Side-chain swaps in a minibinder for tRNA pseudouridine synthase D

The target is the TRUD domain of Helicobacter pylori tRNA pseudouridine synthase D.

Target sequence: GMPNYFGPQRFGKFNDNHQEGLKILQNQTKFAHQKLNAFLISSYQSYLFNALLSKRLEISKIISAFSVKENLEFFKQKNLNINPNTLKALKNQAHPFKILEGDVMRHYPYGKFFDALELEKESERFLKKEAAPTGLLDGKKALYAKNLSLEIEKEFQHNLLSSHAKTLGSRRFFWV

Starting binder sequence: SNPIDTPEQRQRKLQVLREMLAVVAGRPGAGEKARQIDELARILEQDDFSEELVRQAVILYNS

Backbone model:
Amino acid sequence: GMPNYFGPQRFGKFNDNHQEGLKILQNQTKFAHQKLNAFLISSYQSYLFNALLSKRLEISKIISAFSVKENLEFFKQKNLNINPNTLKALKNQAHPFKILEGDVMRHYPYGKFFDALELEKESERFLKKEAAPTGLLDGKKALYAKNLSLEIEKEFQHNLLSSHAKTLGSRRFFWV
Amino acid sequence: SNPIDTPEQRQRKLQVLREMLAVVAGRPGAGEKARQIDELARILEQDDFSEELVRQAVILYNS
């Protein structure tokens, strides 16, 4: 399996569709063609997902590579209050991409969303390619994570995007 | 407490730190931290792992 980034075609030849999308959300620019405006806004939504995915990968790599004591130092300065027992449990998860408390799970390939309750069990199902954690595509009526997952996810939310009438929120698998 | 990393654990830590440094170096405002970034990059090139390296990386990553 591999991380489920949006690819470069989403962001255009000059890697700037998401920047234009943000400008449209901020009322700094607007194109005559409404479908173009909607696409550029969705590119910004995709950009935020890619940033969230990168953050979750870094967290998983830090948990796996460093000791609990070192993990505490990395996460303390990020205002992520992850206690030592939680870190030990995360290290014991079978899958290298760590499922966090409050993650929204989904069965492969197009199952219903459900809350991760027993994280070690969900990590084993994830390793077997039965289900995976999902990341936010922020927008109207988005389904948000909870608890620790939300603490990370909220840095990648945007109120102009979540209130935008033509941009529906969703979730995307972190891993495929 | 087990203070001594195996060679494999050390290499994993170094690889994660190199990836973190690349992320920090690509952020807006990285120029204000250029000296710290360059110094950490130099230490990582020497493959010279230490507790001080980890502490400096934590500070830079969270800055």

Every structure and every verdict on binding here comes from a computed prediction, not a measurement.

1. Q: Is the binder predicted to bind worse after Gln15Ala than the starting sequence does? A: No, slightly better. Neither side chain at this helix 1 position holds a target contact, and the binder's Asn62 loses a hydrogen bond to the backbone of target Lys78. The contacts do not explain the gain, though alanine's preference for helices may. This variant becomes the parent sequence, the base for further swaps.

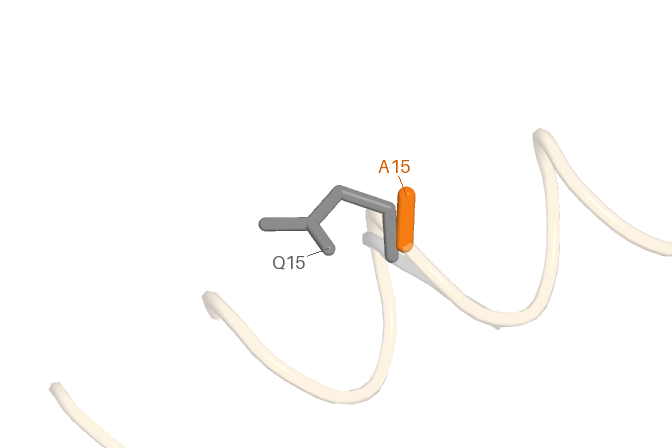
Gln15Ala, with the old side chain gray and the new one orange; target residues, blue in other close-ups, are too distant to appear. Each close-up shows one of several predicted models, with close polar atoms joined by dashes; the text goes by what most predictions agree on, which may be fewer bonds.

2. Q: Up, down, or flat: predicted binding after Asn62Asp? A: Far down. In the parent sequence, Asn62 on helix 3 rests against target Gln77 and Lys78 and hydrogen-bonds to the lysine. Aspartate could in principle pair with that lysine, yet the variant cannot be placed reliably on the target. The swap is dropped.

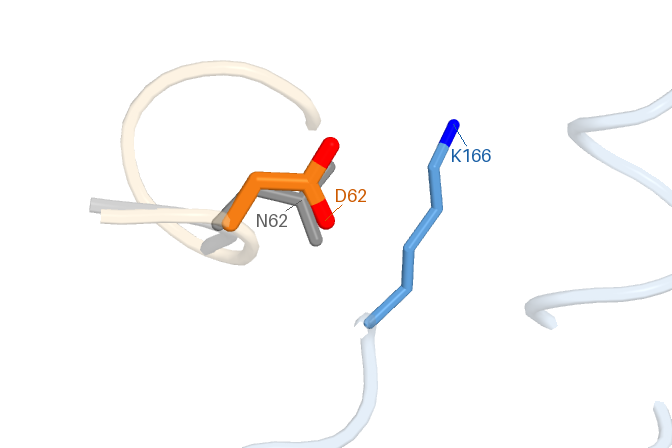
Asn62Asp near target Lys166, with the old binder overlaid on the new pose.

3. Q: True or false: Lys13Tyr + Val16Tyr + Val58Trp weakens predicted binding. A: True, and greatly. The binder's Lys13 forms a salt bridge with target Glu70, while its Val16 and Val58 meet target Phe66 and Phe74, respectively. The aromatic replacements remove a charge and may crowd the interface, but no dependable pose emerges to show this. The parent sequence stays.

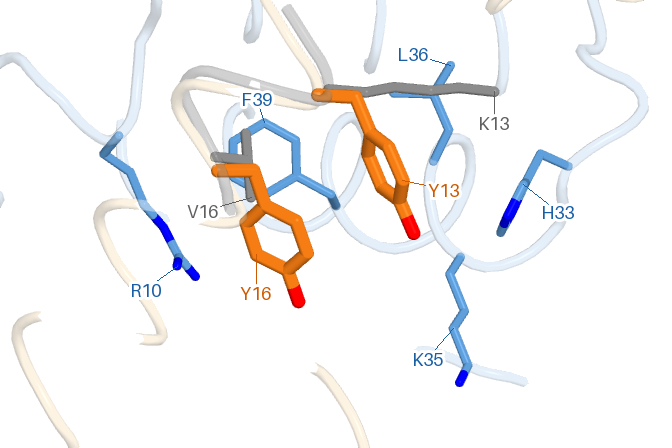
Lys13Tyr and Val16Tyr with target Arg10, His33, Lys35, Leu36 and Phe39, the old binder overlaid on the new pose.

4. Q: Quick check on Gln9Glu + Ala34Asp + Leu40Ile + Asn62Asp: predicted gain, loss, or wash? A: A large loss. Only position 62 has a steady target contact beforehand, and the variant's placement is uncertain. Asn62Asp alone already harms this parent sequence, so the other swaps cannot be judged. None is kept.

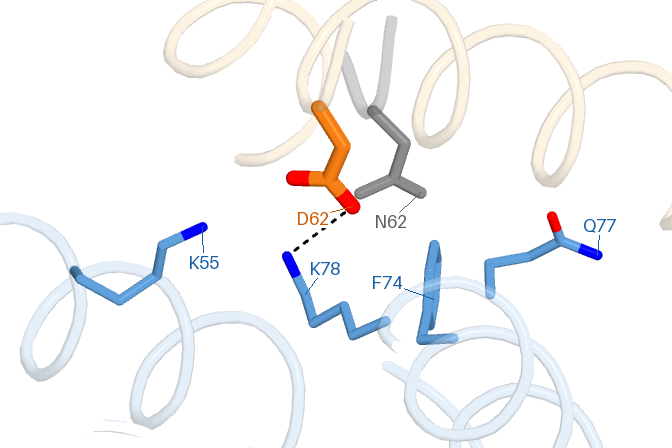
Asn62Asp with target Lys55, Phe74, Gln77 and Lys78.

5. Q: In which direction does Asn2Ser + Gly26Asp + Glu52Ala + Asn62Asp push predicted binding? A: Steeply downward. Again there is no trustworthy pose. The first three swaps, at positions without lasting target contacts, fail to offset Asn62Asp, and the parent sequence stands.

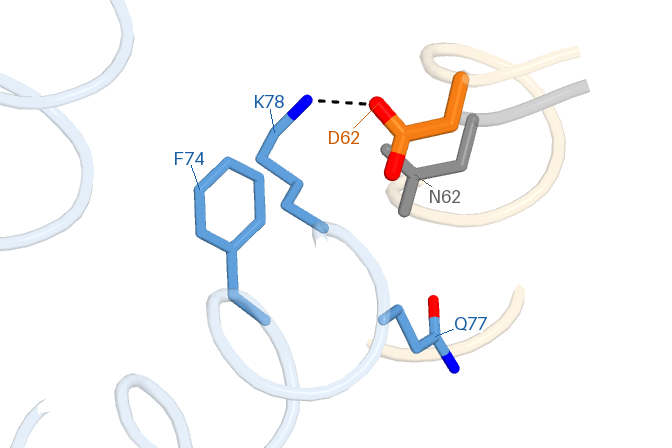
Asn62Asp with target Phe74, Gln77 and Lys78.

6. Q: Is Ala34Glu + Asp38Glu + Glu52Ser + Tyr61Phe expected to bind worse than the parent sequence? A: No, about the same. Without its hydroxyl, binder residue 61 on helix 3 loses a hydrogen bond to target Glu58. Its ring now lies among target Ile59, Ile62, Phe74 and Phe75, and its backbone bonds to target Lys55, perhaps an even trade. The other swapped positions have no steady contacts, and the variant is set aside.

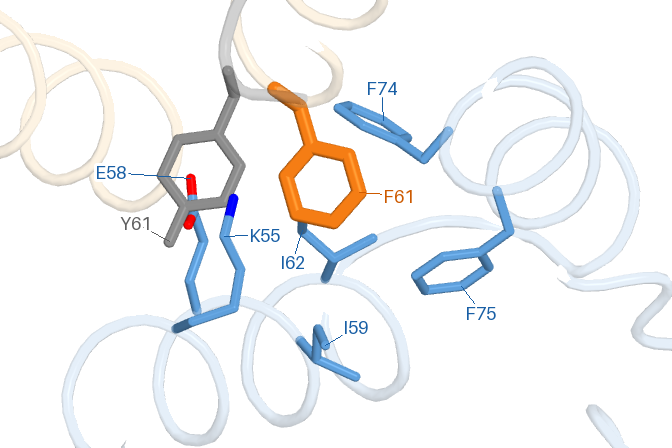
Tyr61Phe with target Lys55, Glu58, Ile59, Ile62, Phe74 and Phe75, the old binder overlaid on the new pose.

7. Q: Up, down, or flat: modelled binding after Arg12Ile + Leu17Phe + Glu19Gln + Ile59Asn? A: Sharply down. On helix 1 of the parent sequence, Leu17 touches target Phe66 and Glu19 pairs with target Lys61. Neutral glutamine cannot keep that salt bridge, but four swaps and an unreliable pose leave the cause open. All are discarded.

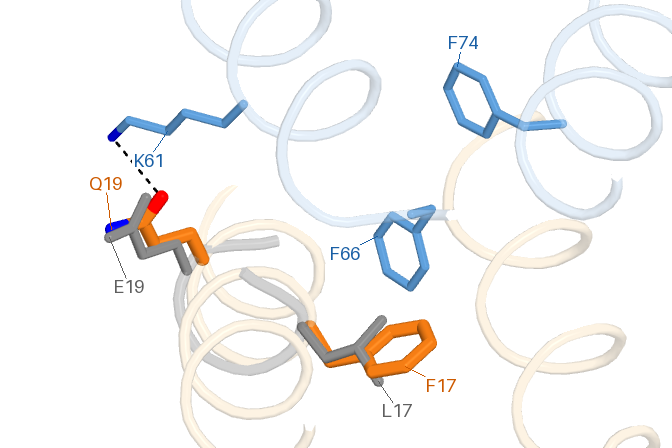
Glu19Gln and Leu17Phe with target Lys61, Phe66 and Phe74.

8. Q: True or false: Asn2Glu + Leu44Pro + Asn62Asp makes a weaker predicted binder. A: False, it makes a far stronger one. The pose shifts, and Asp62 forms a salt bridge with target Lys78. In the binder's loops, Glu2 newly hydrogen-bonds to target Ser67 and leans on target Lys69, while Pro44 has no steady contact. Binder Ser50 also gains a hydrogen bond to target Glu70. Since Asn62Asp alone is harmful, its effect appears to depend on one or both companions. This becomes the parent sequence.

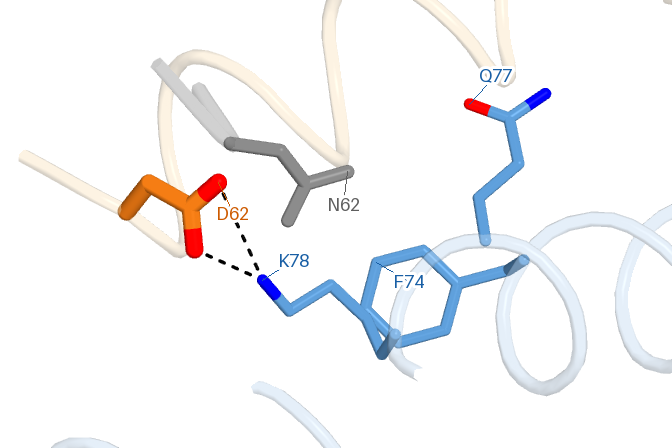
Asn62Asp beside target Phe74, Gln77 and Lys78.

9. Q: Quick check on Glu2Asp + Val23Gly + Asp47Pro + Tyr61Phe: computed gain, loss, or wash? A: A heavy loss. Asp2 trades the hydrogen bond to target Ser67 for a salt bridge with target Lys69, and Phe61 keeps the tyrosine's contacts. Target Glu70 loses its bond to binder Ser50 and now faces the like charge of binder Asp48. Glycine and proline may also unsettle the binder's helices. Nothing carries forward.

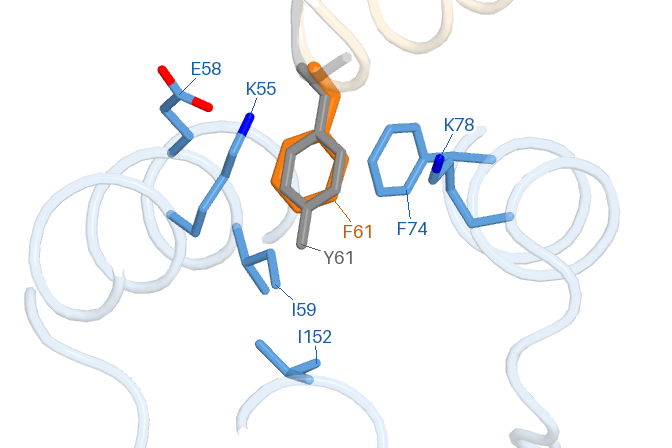
Tyr61Phe with target Lys55, Glu58, Ile59, Phe74, Lys78 and Ile152.

10. Q: In which direction does Gln9Glu + Ala15Gln + Val24Ile push modelled binding? A: Far downward. The variant has no convincing pose, yet none of these helix 1 positions holds a target contact beforehand, so the contacts offer no explanation. The parent sequence is retained.

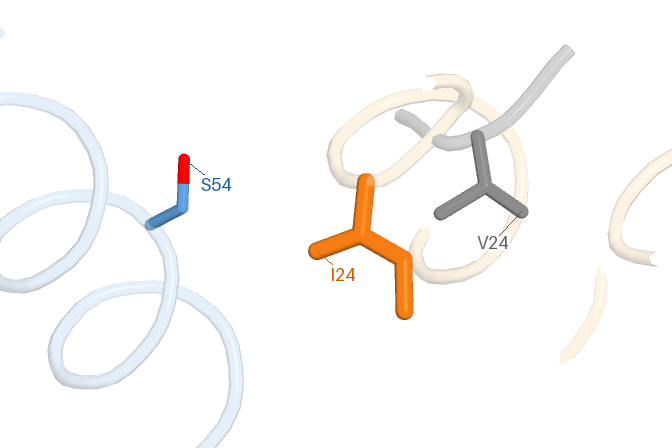
Val24Ile with target Ser54.

11. Q: Is Glu2Asp + Val24Ile + Ala34Gly + Glu45Ser predicted to bind worse than the parent sequence? A: Yes, much worse. Of the replaced residues, only Glu2 reaches the target, at Ser67 and Lys69. A shorter acid there, or a flexible glycine in helix 2, could matter, but the new placement is too uncertain to tell. The swaps are dropped.

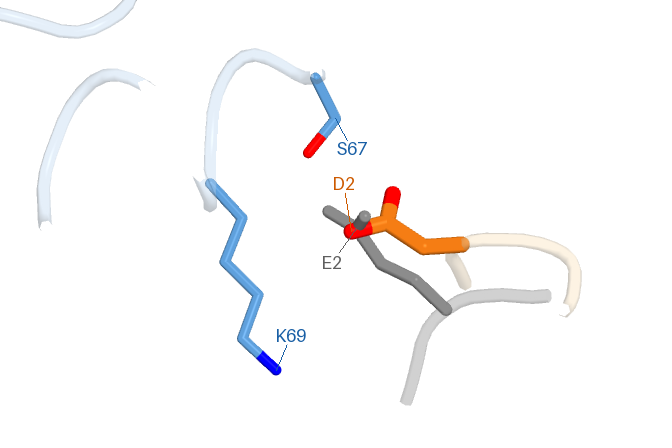
Glu2Asp with target Ser67 and Lys69.

12. Q: Up, down, or flat: predicted binding after Glu19Asp? A: Down, by a lot. The binder's Glu19 both lies against target Lys61 and forms a salt bridge with it. Aspartate keeps the charge but is one carbon shorter, which may suit this particular parent sequence poorly. No reliable pose results, and Glu19 stays.

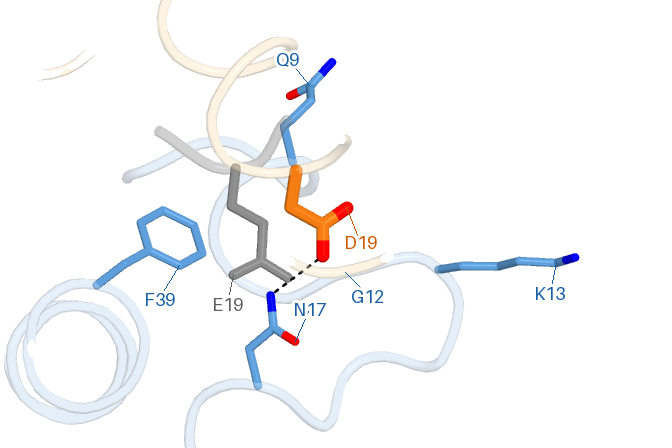
Glu19Asp with target Gln9, Gly12, Lys13, Asn17 and Phe39, the old binder overlaid on the new pose.

13. Q: True or false: Ala15Gln + Val24Ile + Arg27Gln weakens computed binding. A: True, by a wide margin. None of these positions steadily touches the target before or after. Elsewhere, binder Ala57 loses contact with target Phe66, and binder Val58 with target Lys78, suggesting an indirect effect on how helix 3 sits. The parent sequence is unchanged.

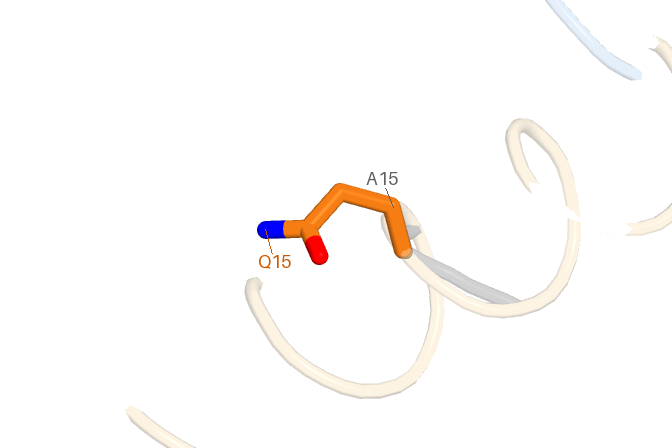
Ala15Gln, with no target residue near enough to draw.

14. Q: Quick check on Glu52Asn + Leu53Ile + Tyr61Phe: predicted gain, loss, or wash? A: A wash. Along helix 3, Ile53 keeps target Phe66 and adds target Glu70, Phe61 adds target Glu58, and Asn52 has no steady partner. Binder Val58 slips off target Lys78. These modest changes may cancel, and the variant is not adopted.

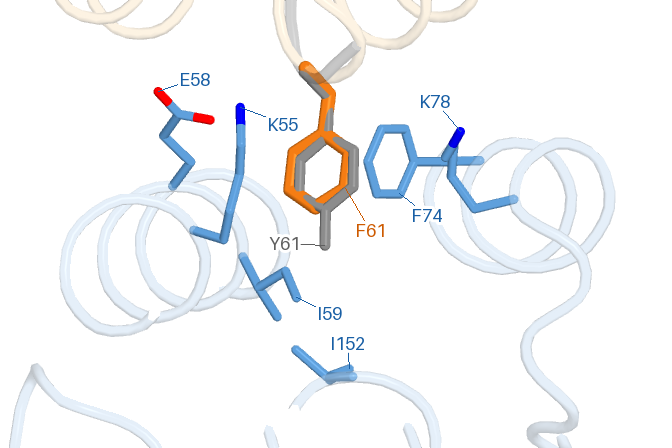
Tyr61Phe among target Lys55, Glu58, Ile59, Phe74, Lys78 and Ile152.

15. Q: In which direction does Gln9Glu + Glu19Asp + Leu40Ile + Gln56Met push predicted binding? A: Upward. Asp19 keeps the salt bridge to target Lys61, though it no longer packs against it, and the other three positions have no lasting target contacts. The contacts do not explain the gain. Given variant 12, the accompanying swaps seem to accommodate the shorter acid, but none can be singled out. This becomes the parent sequence.

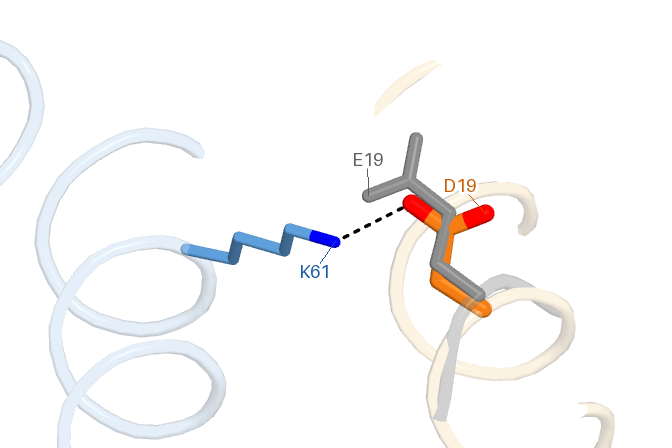
Glu19Asp with target Lys61.

16. Q: Is Glu2Met + Asp19Glu + Val24Ile + Asp62Asn expected to bind worse than the parent sequence? A: No, about the same. Met2 touches target Glu70 as well as Lys69, Glu19 keeps the bridge to target Lys61, and Ile24 has no steady contact. Asn62 replaces the salt bridge to target Lys78 with a hydrogen bond. Keeping the same partners may be why little changes. The parent sequence stays.

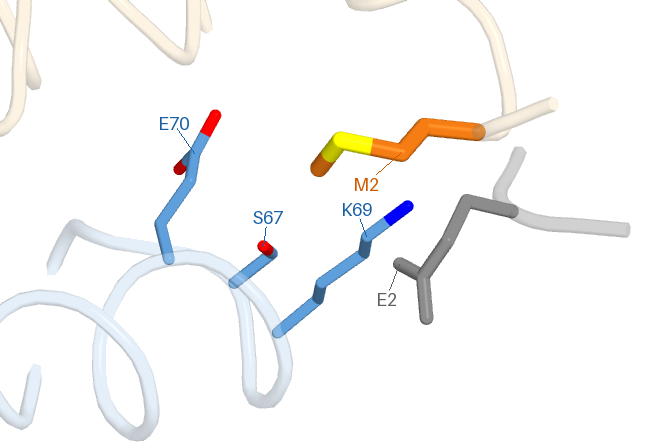
Glu2Met with target Ser67, Lys69 and Glu70.

17. Q: Up, down, or flat: computed binding after Asp62Gln? A: Flat. Glutamine only grazes target Lys78, so the salt bridge goes. Meanwhile binder Glu2 gains hydrogen bonds to target Ser67 and the backbone of target Glu70, while nearing that residue's negative charge. The bridge appears dispensable here, but the swap is not kept.

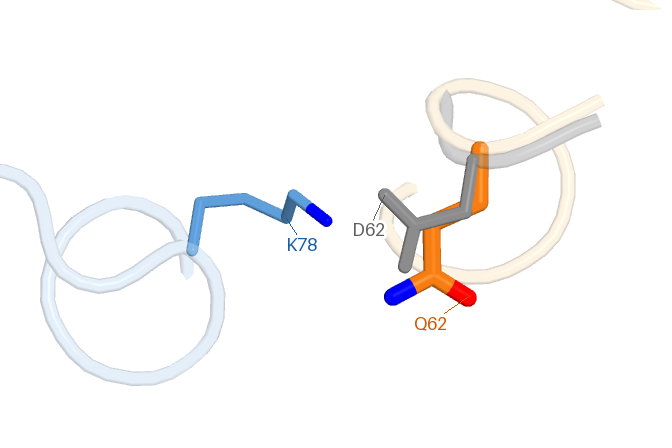
Asp62Gln with target Lys78.

18. Q: True or false: Val23Lys + Asp38Glu + Tyr61Phe weakens predicted binding. A: True. On helix 1, Val23 just brushes target Glu58, whereas Lys23 forms a salt bridge with it but approaches the positive target Lys55. Phe61 keeps the tyrosine's contacts, and Glu38 has no steady one. Binder Ser50 parts from target Glu70, and binder Leu53 from target Phe66. These losses and the repulsion may outweigh the new contacts. The variant is dropped.

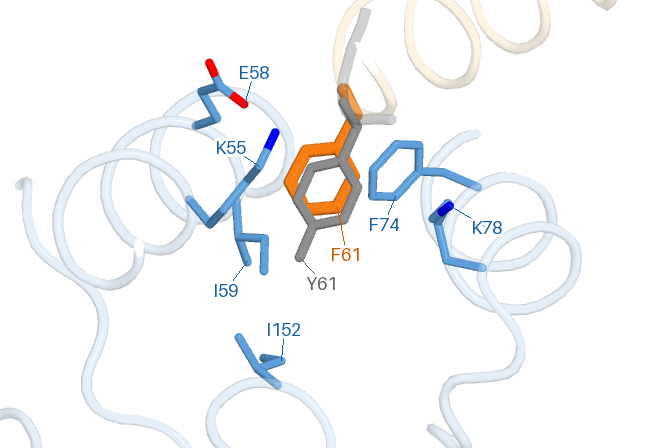
Tyr61Phe beside target Lys55, Glu58, Ile59, Phe74, Lys78 and Ile152.

19. Q: Quick check on Arg12Tyr + Val16Leu + Leu53Met: modelled gain, loss, or wash? A: A loss. Tyr12 rests more fully on target Ala65 and Met53 keeps the leucine's partners, but Leu16 moves from target Phe66 to target Ile62. Binder Asp19 also loses its bridge to target Lys61, so the new side chains may displace helix 1. The parent sequence stands.

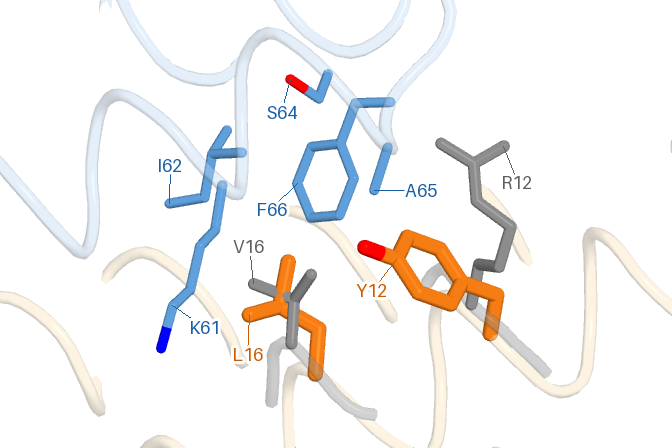
Val16Leu and Arg12Tyr with target Lys61, Ile62, Ser64, Ala65 and Phe66.

The best design overall is variant 15, which has a confidently modelled interface and is predicted to bind far better than the start. It carries Asn2Glu + Gln9Glu + Gln15Ala + Glu19Asp + Leu40Ile + Leu44Pro + Gln56Met + Asn62Asp.

Final binder sequence: SEPIDTPEERQRKLAVLRDMLAVVAGRPGAGEKARQIDEIARIPEQDDFSEELVRMAVILYDS

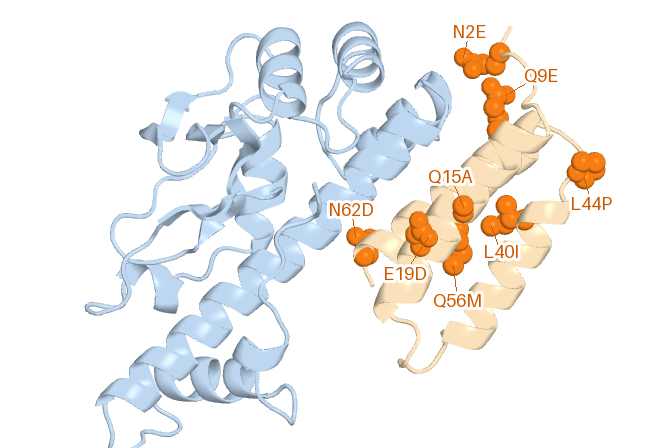
The final complex, with the target pale blue, the binder pale orange and side chains that differ from the start as orange spheres.

The predictions favor a binder whose helices 1 and 3 cover target Ile59, Ile62, Phe66 and Phe74 with nonpolar side chains: Val16, Met20, Leu53, Val54, Ala57, Val58 and an aromatic ring at 61, where phenylalanine shows no advantage over tyrosine. Around that patch they favor polar partners: binder Lys13 and Ser50 for target Glu70, an acid at 19 for target Lys61, and a polar residue at 62 for target Lys78. Glutamate or methionine at binder position 2 reaches target Lys69.

Variants with bulkier residues at binder positions 16 and 58, lysine at 23, or glycine within a helix are predicted to bind worse, although each of these changes comes with others. Alanine at 15 is slightly preferred to glutamine despite having no steady contact. Context matters too: aspartate at 19 or 62 sharply lowers predicted binding when introduced alone, yet both belong to the best design.